# Substitutions in an antibody Fv modeled against a bAvd-like domain-containing protein

Target, a bAvd-like domain-containing protein from Eubacteriales: MQQEKFKVIGYIRNLINNVDKNLENFPKKDIEIKNRIRNSSYDLLELAYEANTTEDDGIKISIINKCIAKAKIIDFLVNLSYEKQIINNKRYIKFGESIDEIIKYLVGWKKSIKNQ

Starting Fv, with its heavy chain (HC) and light chain (LC) each numbered sequentially: VH: QVQLVQSGAEVKKPGSSVKVSCKASGGTFSFFSISWVRQAPGQGLEWMGWILAVDGTTNYAQKFQGRVIITADESSNTAYMELNSLKSEDTAVYYCAKFMRIRYDSSGPTSSVAWGIWGQGTMVTVSS VL: DIVLTQTPLSLPVSLGDQASISCRSSQSDLDDDDFILRHWYLQKPGQSPKLLIYKASNRFSGVPDRFSGSGSGTDFTLKISRVEAEDLGVYFCSQLGDDPIETFGAGTKLELK

Here is the predicted structure of the unmutated complex.
């Protein structure tokens, strides 16, 4: 239980750092994609902290589901950035691995609550 | 499931041109990256170039620069490779391949990319 | 100019043998400035190449566990623990960087003695 939420918060913080470092040089016409990735990554961390401080298990699970949805929109925007050739193979793979780890541990966190 | 189906075998004379088609089914073609690779009889694989279907951006191997033209037609979900000024050395099987994202955990959390979806190949024979 | 050198070019085996195929790249993957993916393909007679191992050591979907990949730096290796008849064909190593341009080795023909 505590290991999953500790790991997921760490992976989200690492995603934010990678977004700040590696999402440079977006074309002006596509800058909204960059902004949405960045803002969504901040929202994801906020939701994860909210889930962590929530005592009611039903509400906590609902917030974790919102985390998963937010991670999925970040994944979509990263995929869109790659298909437009804004980011290269390295950045695409790095972000994909980061997002996959986040979703994996979010699902594990939710499962641990349902199991007690 | 994405599939790539190529046009049929061709026999050509030296000095002529060939245009091989690669029709995609499944997925969203405008997001596809399509590579062309050839294989002469008894030899290895030789990368020729690639195209990004969304805007027609191409990259050609230096060996083929000036002789190869790669295009994509979104309305038919088809990529084309045209090779001009054919020589007997151009006798080969020509493959198209699609770039793909690999995201699954068979031996750990991994993400990758590869030219992992291949057409069946098109034999082009250049002879007098 | 990236060059992939495969050894051996021909590998005669008996069914049930272990097989080992080596690939040497002119470019090391240990340089922090370089992003490099290394793949293995199998081309069975009369067929197109099929992805076998991706990112040096990961088996692609449906690939039996008798296949394993390893290596870093300039050298990477494909091993088959027990060769079966369906494994016969030509094995290609490849390298892919930040660009979608892929470089191939010359191939290793795995064939019966």
């Amino acid at each position: 239980m505590q290991q999953e939420k500790f790991k997921v918060i760490g992976y989200i913080r690492n995603l934010i750092n990678n977004v700040d470092k590696n999402l440079e040089n977006f074309p002006k016409k596509d800058i909204e994609i960059k902004n949405r990735i960045r803002n969504s990554s901040y929202d994801l961390l906020e939701l994860a902290y909210e889930a962590n401080t929530t005592e009611d298990d039903g509400i906590k699970i609902s917030i974790i589901n919102k985390c998963i949805a937010k991670a999925k929109i970040i994944d979509f925007l990263v995929n869109l950035s790659y298909e437009k050739q804004i980011i290269n193979n390295k950045r695409y793979i790095k972000f994909g691995e980061s997002i996959d780890e986040i979703i994996k541990y979010l699902v594990g966190w939710k499962k641990s609550i349902k199991n007690q | 499931q994405v599939q790539l189906v190529q046009s049929g075998a061709e026999v050509k004379k030296p000095g002529s041109s060939v245009k091989v088609s690669c029709k995609a089914s499944g997925g969203t073609f405008s997001f596809f990256s399509i590579s062309w690779v050839r294989q002469a009889p008894g030899q290895g694989l030789e990368w020729m170039g690639w195209i990004l279907a969304v805007d027609g951006t191409t990259n050609y191997a230096q060996k083929f620069q000036g002789r190869v033209i790669i295009t994509a037609d979104e309305s038919s979900n088809t990529a084309y490779m045209e090779l001009n000024s054919l020589k007997s050395e151009d006798t080969a099987v020509y493959y198209c391949a699609k770039f793909m994202r690999i995201r699954y955990d068979s031996s750990g959390p991994t993400s990758s990319v590869a030219w992992g979806i291949w057409g069946q190949g098109t034999m082009v024979t250049v002879s007098s | 100019d990236i060059v992939l050198t495969q050894t051996p070019l021909s590998l005669p085996v008996s069914l049930g043998d272990q097989a080992s195929i080596s690939c040497r790249s002119s470019q090391s993957d240990l340089d922090d400035d370089d992003f490099i993916l290394r793949h293995w393909y199998l081309q069975k007679p009369g067929q197109s190449p099929k992805l076998l191992i991706y990112k040096a050591s990961n088996r692609f979907s449906g690939v039996p566990d008798r296949f394993s990949g390893s290596g870093s730096g300039t050298d990477f290796t494909l091993k088959i623990s027990r060769v079966e008849a369906e494994d016969l064909g030509v094995y290609f190593c490849s390298q892919l960087g930040d660009d979608p341009i892929e470089t191939f080795g010359a191939g290793t023909k795995l064939e019966l003695k």

All complexes described here are computer models, and the binding outcomes drawn from them are predicted rather than measured.

Round 1. HC Arg103Ile/LC Pro100Glu replaces a positive charge in CDR-H3 with a hydrophobic side chain and a rigid proline in CDR-L3 with an acid. The starting design has no reliable placement on the target, so its residues have no assignable contacts. The pair is predicted to be deleterious and is not kept. The variant is not reliably placed either, leaving no contact to explain the result.

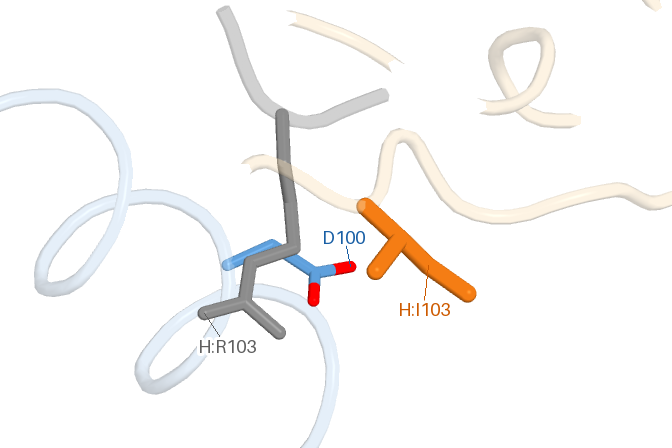
HC Arg103Ile with target Asp100, the old binder overlaid on the new pose; in close-ups the old side chain is gray, the new one orange and target residues blue. Each close-up shows one of several predicted models, with close polar atoms joined by dashes; the description keeps to bonds found in a majority of the models.

Round 2. HC Pro109Ala/HC Val113Gln/LC Gly97Asp, again on the starting design, removes a backbone constraint and adds a polar amide in CDR-H3, and puts an acid in CDR-L3. By the model, this variant is less likely to bind. Its orientation is uncertain, and the three effects cannot be separated.

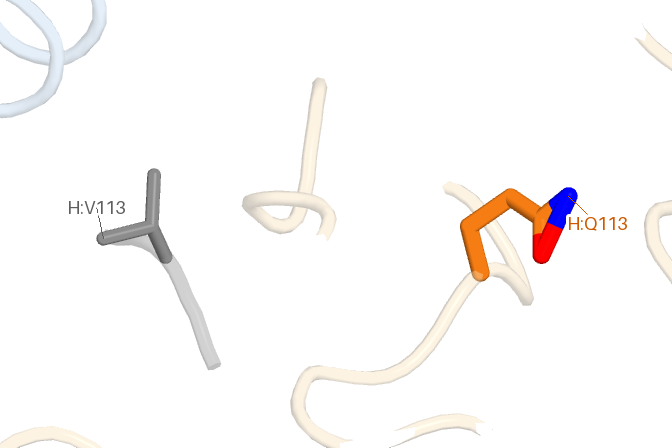
HC Val113Gln, with the old binder overlaid on the new pose and no target residue near enough to draw.

Round 3. HC Arg103Gly/LC Gly97Lys/LC Asp99Glu removes a basic side chain from CDR-H3, adds one to CDR-L3 and lengthens a nearby acid. The result is a poorer predicted binder than the starting design. No dependable binding mode emerges from moving the positive charge between loops.

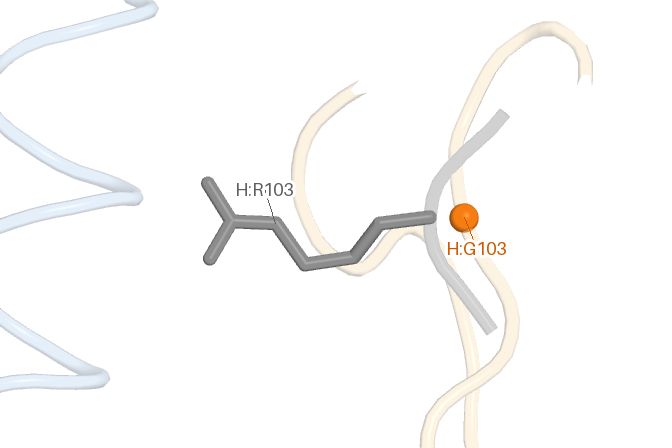
HC Arg103Gly, with the old binder superposed on the new pose and no target residue within drawing range.

Round 4. HC Arg101Pro/HC Pro109Ser introduces a proline early in CDR-H3 and removes one farther along. The combination is predicted to be roughly neutral, and the starting design remains the best design so far. Because the interface is still undefined, this says little about what either position would need in a settled complex.

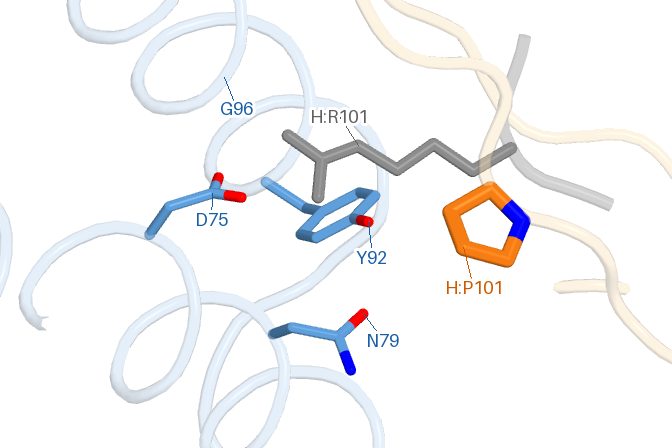
HC Arg101Pro with target Asp75, Asn79, Tyr92 and Gly96.

Round 5. HC Val113Thr/LC Gly97Tyr exchanges a methyl group for a hydroxyl in CDR-H3 and places an aromatic ring on a CDR-L3 position that had no side chain. The predicted effect is negative. The modeled complex is too uncertain to show whether polarity or bulk is responsible.

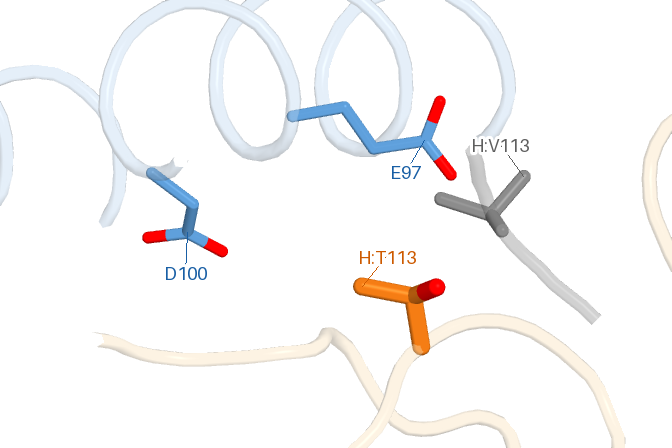
HC Val113Thr with target Glu97 and Asp100, the old binder overlaid on the new pose.

Round 6. HC Arg101Trp/HC Arg103Asp/LC Lys55Val removes three positive charges from CDR-H3 and CDR-L2 and adds a negative one. The set is predicted to be deleterious. The shift in charge may contribute, but there are no trustworthy contacts against which to check that idea.

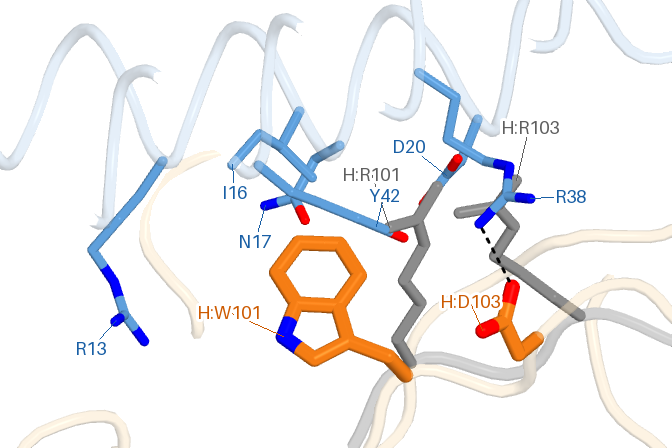
HC Arg101Trp/HC Arg103Asp with target Arg13, Ile16, Asn17, Asp20, Arg38 and Tyr42, the old binder overlaid on the new pose.

Round 7. HC Phe31Leu/HC Arg103Asp/LC Leu96Phe takes an aromatic ring out of CDR-H1, adds one to CDR-L3 and repeats the charge reversal in CDR-H3. This variant is a poorer predicted binder than the starting design. Where it sits on the target is unresolved, as is the cause.

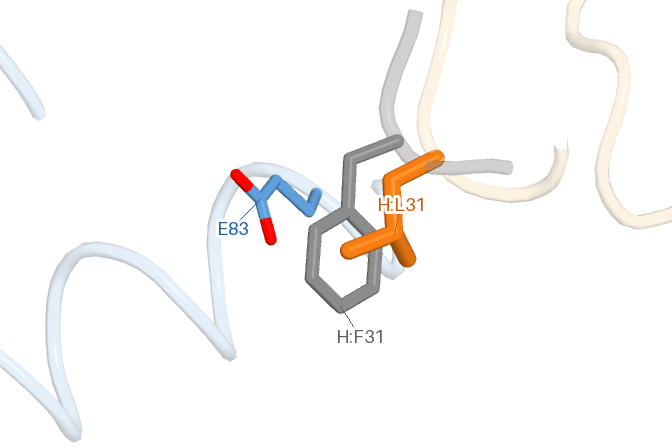
HC Phe31Leu with target Glu83.

Round 8. LC Leu37Ser replaces a hydrophobic residue in CDR-L1 with a small polar one. The model makes the variant less likely to bind. The leucine may help support the loop, although without a secure placement this is conjecture.

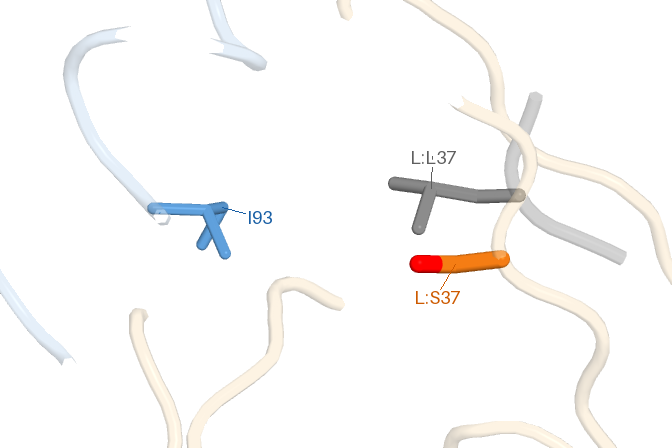
LC Leu37Ser with target Ile93.

Round 9. HC Arg103His/HC Ser112Arg/LC Gly97Lys relocates an arginine within CDR-H3 and adds a lysine to CDR-L3. The predicted effect is negative, and the starting design is retained, with neither it nor the variant reliably placed. Every variant so far that replaces HC Arg103 fares worse, which hints that the arginine is useful, but each also carries other substitutions.

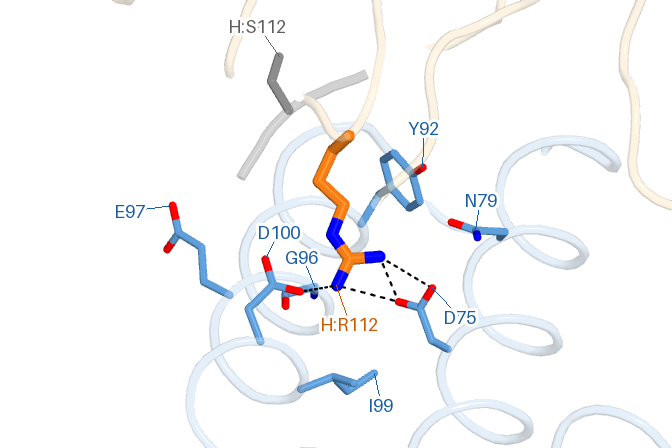
HC Ser112Arg with target Asp75, Asn79, Tyr92, Gly96, Glu97, Ile99 and Asp100, the old binder overlaid on the new pose.

Round 10. HC Leu52Ile exchanges a CDR-H2 residue with no assignable contacts for its isomer. The substitution is predicted to be strongly beneficial, and the variant becomes the best design so far. The Fv now takes up a well-defined position, with HC Ile52 resting against Gln85 in a target loop. Isoleucine branches closer to the backbone than leucine and may let CDR-H2 fit more comfortably there, although this contact alone hardly explains so large a change.

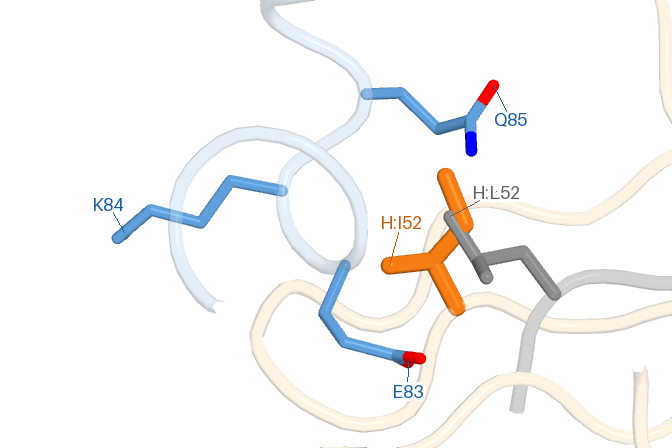
HC Leu52Ile with target Glu83, Lys84 and Gln85.

Round 11. HC Ile52Lys/HC Tyr104Lys/HC Ser111Ile is made on the round 10 design, where HC Ile52 lies against target Gln85, HC Tyr104 grazes target Asp100 and HC Ser111 meets target Glu97. The result is a far better predicted binder, and all three substitutions are carried forward. HC Lys52 hydrogen-bonds to target Gln85, HC Ile111 spans target Glu97 and Asp100, and HC Lys104 remains only lightly in touch with that aspartate. The Fv also shifts: HC Arg101 forms a salt bridge with target Glu83, and HC Pro109 settles onto target Gly96 and Ile99. In exchange, HC Phe31 leaves target Leu80 and Glu83, and the backbone of HC Ser33 loses its hydrogen bond to the same glutamate. A donor for the glutamine, positive charge near an acidic helix and a larger packing surface are all plausible contributors, but none is tested alone.

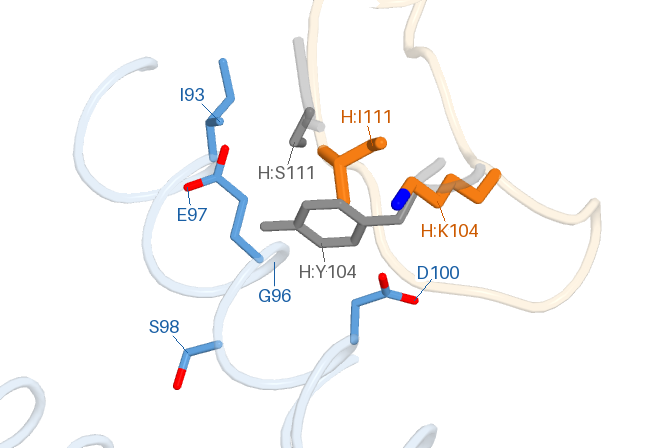
HC Ser111Ile/HC Tyr104Lys with target Ile93, Gly96, Glu97, Ser98 and Asp100.

Round 12. LC Phe35Glu replaces a CDR-L1 residue that lies across target Asn89, Lys90 and Ile93. By the model, the variant is far less likely to bind, and the phenylalanine is kept. With glutamate, the Fv no longer has a reliable position on the target. An acid could in principle pair with target Lys90, but this patch appears to need a broad nonpolar surface over target Ile93 and the hydrocarbon part of the lysine. The new charge also directly follows four LC aspartates, and repulsion among them may disturb the loop.

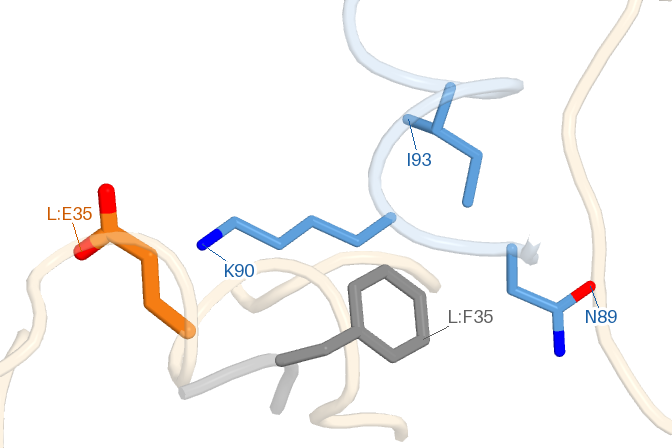
LC Phe35Glu with target Asn89, Lys90 and Ile93, the variant overlaid on the earlier design's pose.

Round 13. HC Phe99Leu/HC Ser106Ala/HC Pro109Ser alters CDR-H3 of the round 11 design. HC Phe99 only brushes target Tyr82 and Asn89, HC Ser106 has no consistent partner, and HC Pro109 sits on target Gly96, Ile99 and Asp100. The set is predicted to be deleterious and is dropped. HC Leu99 keeps the same marginal contacts, while neither HC Ala106 nor HC Ser109 steadily engages the target. HC Thr110 loses its packing and hydrogen bond with target Tyr92, and HC Lys52 its bond to target Gln85. Salt bridges from HC Arg103 to target Asp75 and Asp100 appear, as does packing of HC Phe31 against target Glu83, but they do not compensate. The proline ring may fill the space above the helical glycine and steady its neighbor in this binding mode, although the other substitutions could share responsibility.

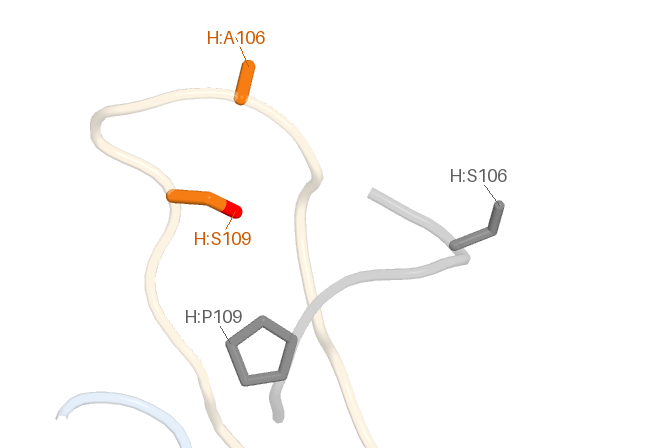
HC Pro109Ser/HC Ser106Ala, with the old binder overlaid on the new pose and no target residue near enough to draw.

Round 14. HC Arg101Pro, now made alone, removes a side chain that packs against target Tyr82 and Tyr92 and forms a salt bridge with target Glu83. The predicted effect is strongly negative, so the round 11 design stands. Of those partners, proline reaches only Tyr92. HC Val113 gains contact with that tyrosine, but hydrogen bonds are lost from HC Lys52 to target Gln85, from the LC Asp32 backbone to target Lys90, and from LC Asp98 to target Asn88. The arginine's length and charge probably anchor the Fv, and proline may also distort the loop. The roughly neutral result in round 4 may reflect a parent with no settled interface to lose.

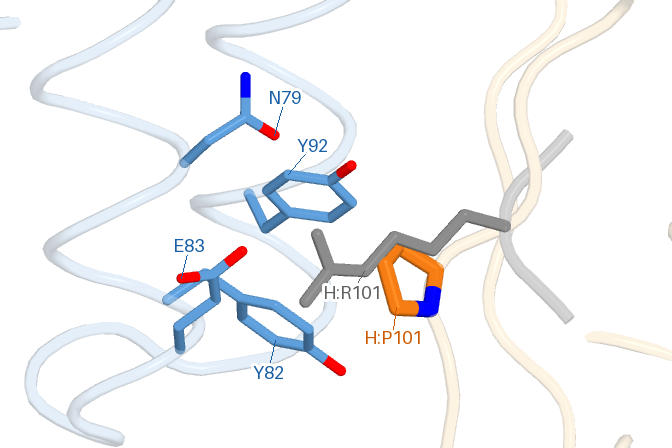
HC Arg101Pro with target Asn79, Tyr82, Glu83 and Tyr92.

Round 15. LC Gly97Asp/LC Asp98Glu changes adjacent CDR-L3 residues. LC Gly97 makes no persistent contact, whereas LC Asp98 packs against target Asn88 and hydrogen-bonds to it and, through backbone groups, to target Asn89. The pair is predicted to be beneficial and gives the new best design so far. LC Glu98 packs against both asparagines and hydrogen-bonds to the side chain of target Asn89 and the backbone of target Asn89 and Lys90. Elsewhere, HC Phe99 closes onto target Asn89 and HC Lys104 onto target Asp100. The longer acid may better reach the start of this target helix, where free backbone NH groups favor a carboxylate. LC Asp97 has no lasting partner on the target, but an indirect contribution cannot be excluded.

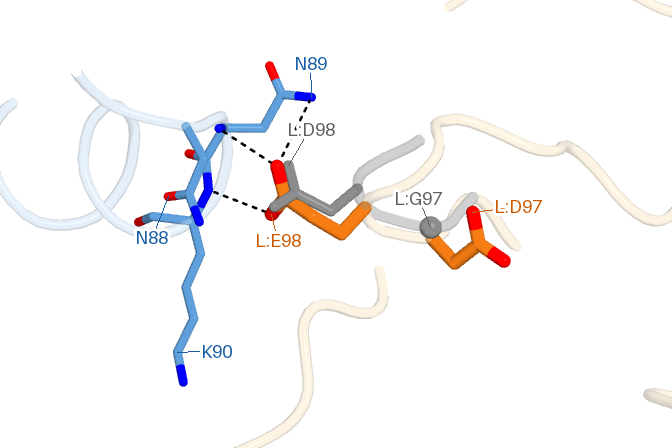
LC Asp98Glu/LC Gly97Asp with target Asn88, Asn89 and Lys90.

Round 16. HC Ser112Thr adds a methyl group to a CDR-H3 residue in glancing contact with target Ile93. The variant is a poorer predicted binder than the round 15 design and is not kept. Threonine touches the isoleucine just as lightly, while neighboring HC Ile111 loses its packing against target Glu97. Branching near the backbone may nudge this part of the loop out of position.

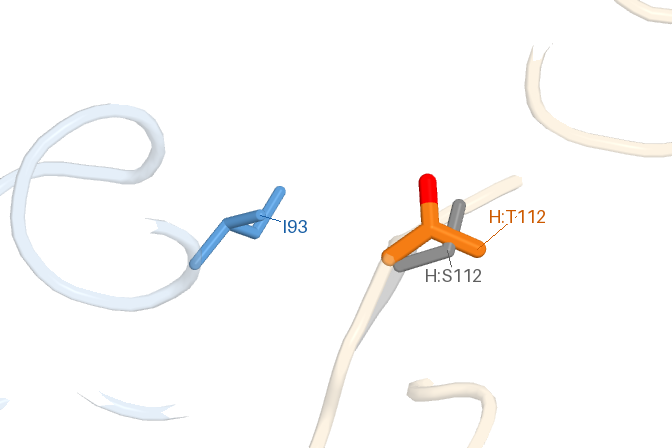
HC Ser112Thr with target Ile93.

The best design overall is that of round 15, a far better predicted binder than the starting Fv, with a confidently modeled interface. It carries HC Leu52Lys/HC Tyr104Lys/HC Ser111Ile/LC Gly97Asp/LC Asp98Glu.

Final Fv: VH: QVQLVQSGAEVKKPGSSVKVSCKASGGTFSFFSISWVRQAPGQGLEWMGWIKAVDGTTNYAQKFQGRVIITADESSNTAYMELNSLKSEDTAVYYCAKFMRIRKDSSGPTISVAWGIWGQGTMVTVSS VL: DIVLTQTPLSLPVSLGDQASISCRSSQSDLDDDDFILRHWYLQKPGQSPKLLIYKASNRFSGVPDRFSGSGSGTDFTLKISRVEAEDLGVYFCSQLDEDPIETFGAGTKLELK

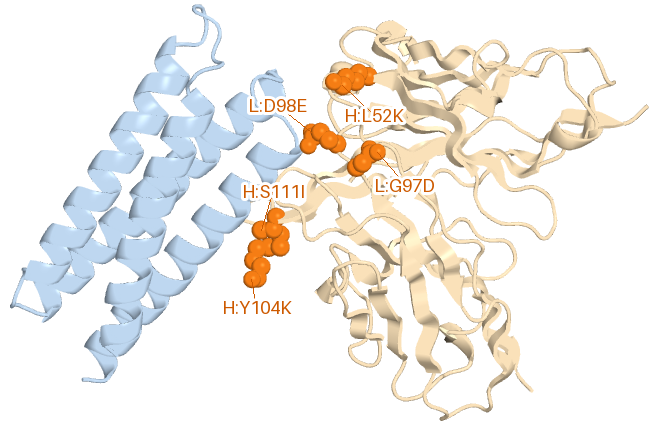
The whole final complex, with the target pale blue, the binder pale orange and side chains that differ from the start as orange spheres.

The predictions favor a binder that meets the acidic residues of the target's helices with long basic side chains. In the final model, HC Arg101 pairs with target Glu83 while packing against target Tyr82 and Tyr92 and hydrogen-bonding to the latter. HC Lys104 pairs with target Asp100, and LC Lys55 with target Glu97. Nonpolar packing accompanies these charges: an aromatic ring at LC 35 covers target Asn89, Lys90 and Ile93, HC Pro109 fits over target Gly96 and Ile99, and HC Phe99, Ile111 and Val113 meet target Asn89, Glu97 and Ile93, respectively. Single substitutions give the clearest support to HC Arg101 and LC Phe35.

The predictions also favor hydrogen-bonding groups of suitable reach: lysine at the sensitive HC 52 position for target Gln85, threonine at HC 110 for target Tyr92, and glutamate at LC 98 for the helix start at target Asn89 and Lys90. The backbone of LC Asp32 and Asp33 engages that same target lysine. In this binding mode, the changes to avoid are an acid at LC 35, proline at HC 101 and threonine at HC 112. Replacing HC Arg103 or Pro109 also looks unfavorable, although that evidence comes only from combined substitutions.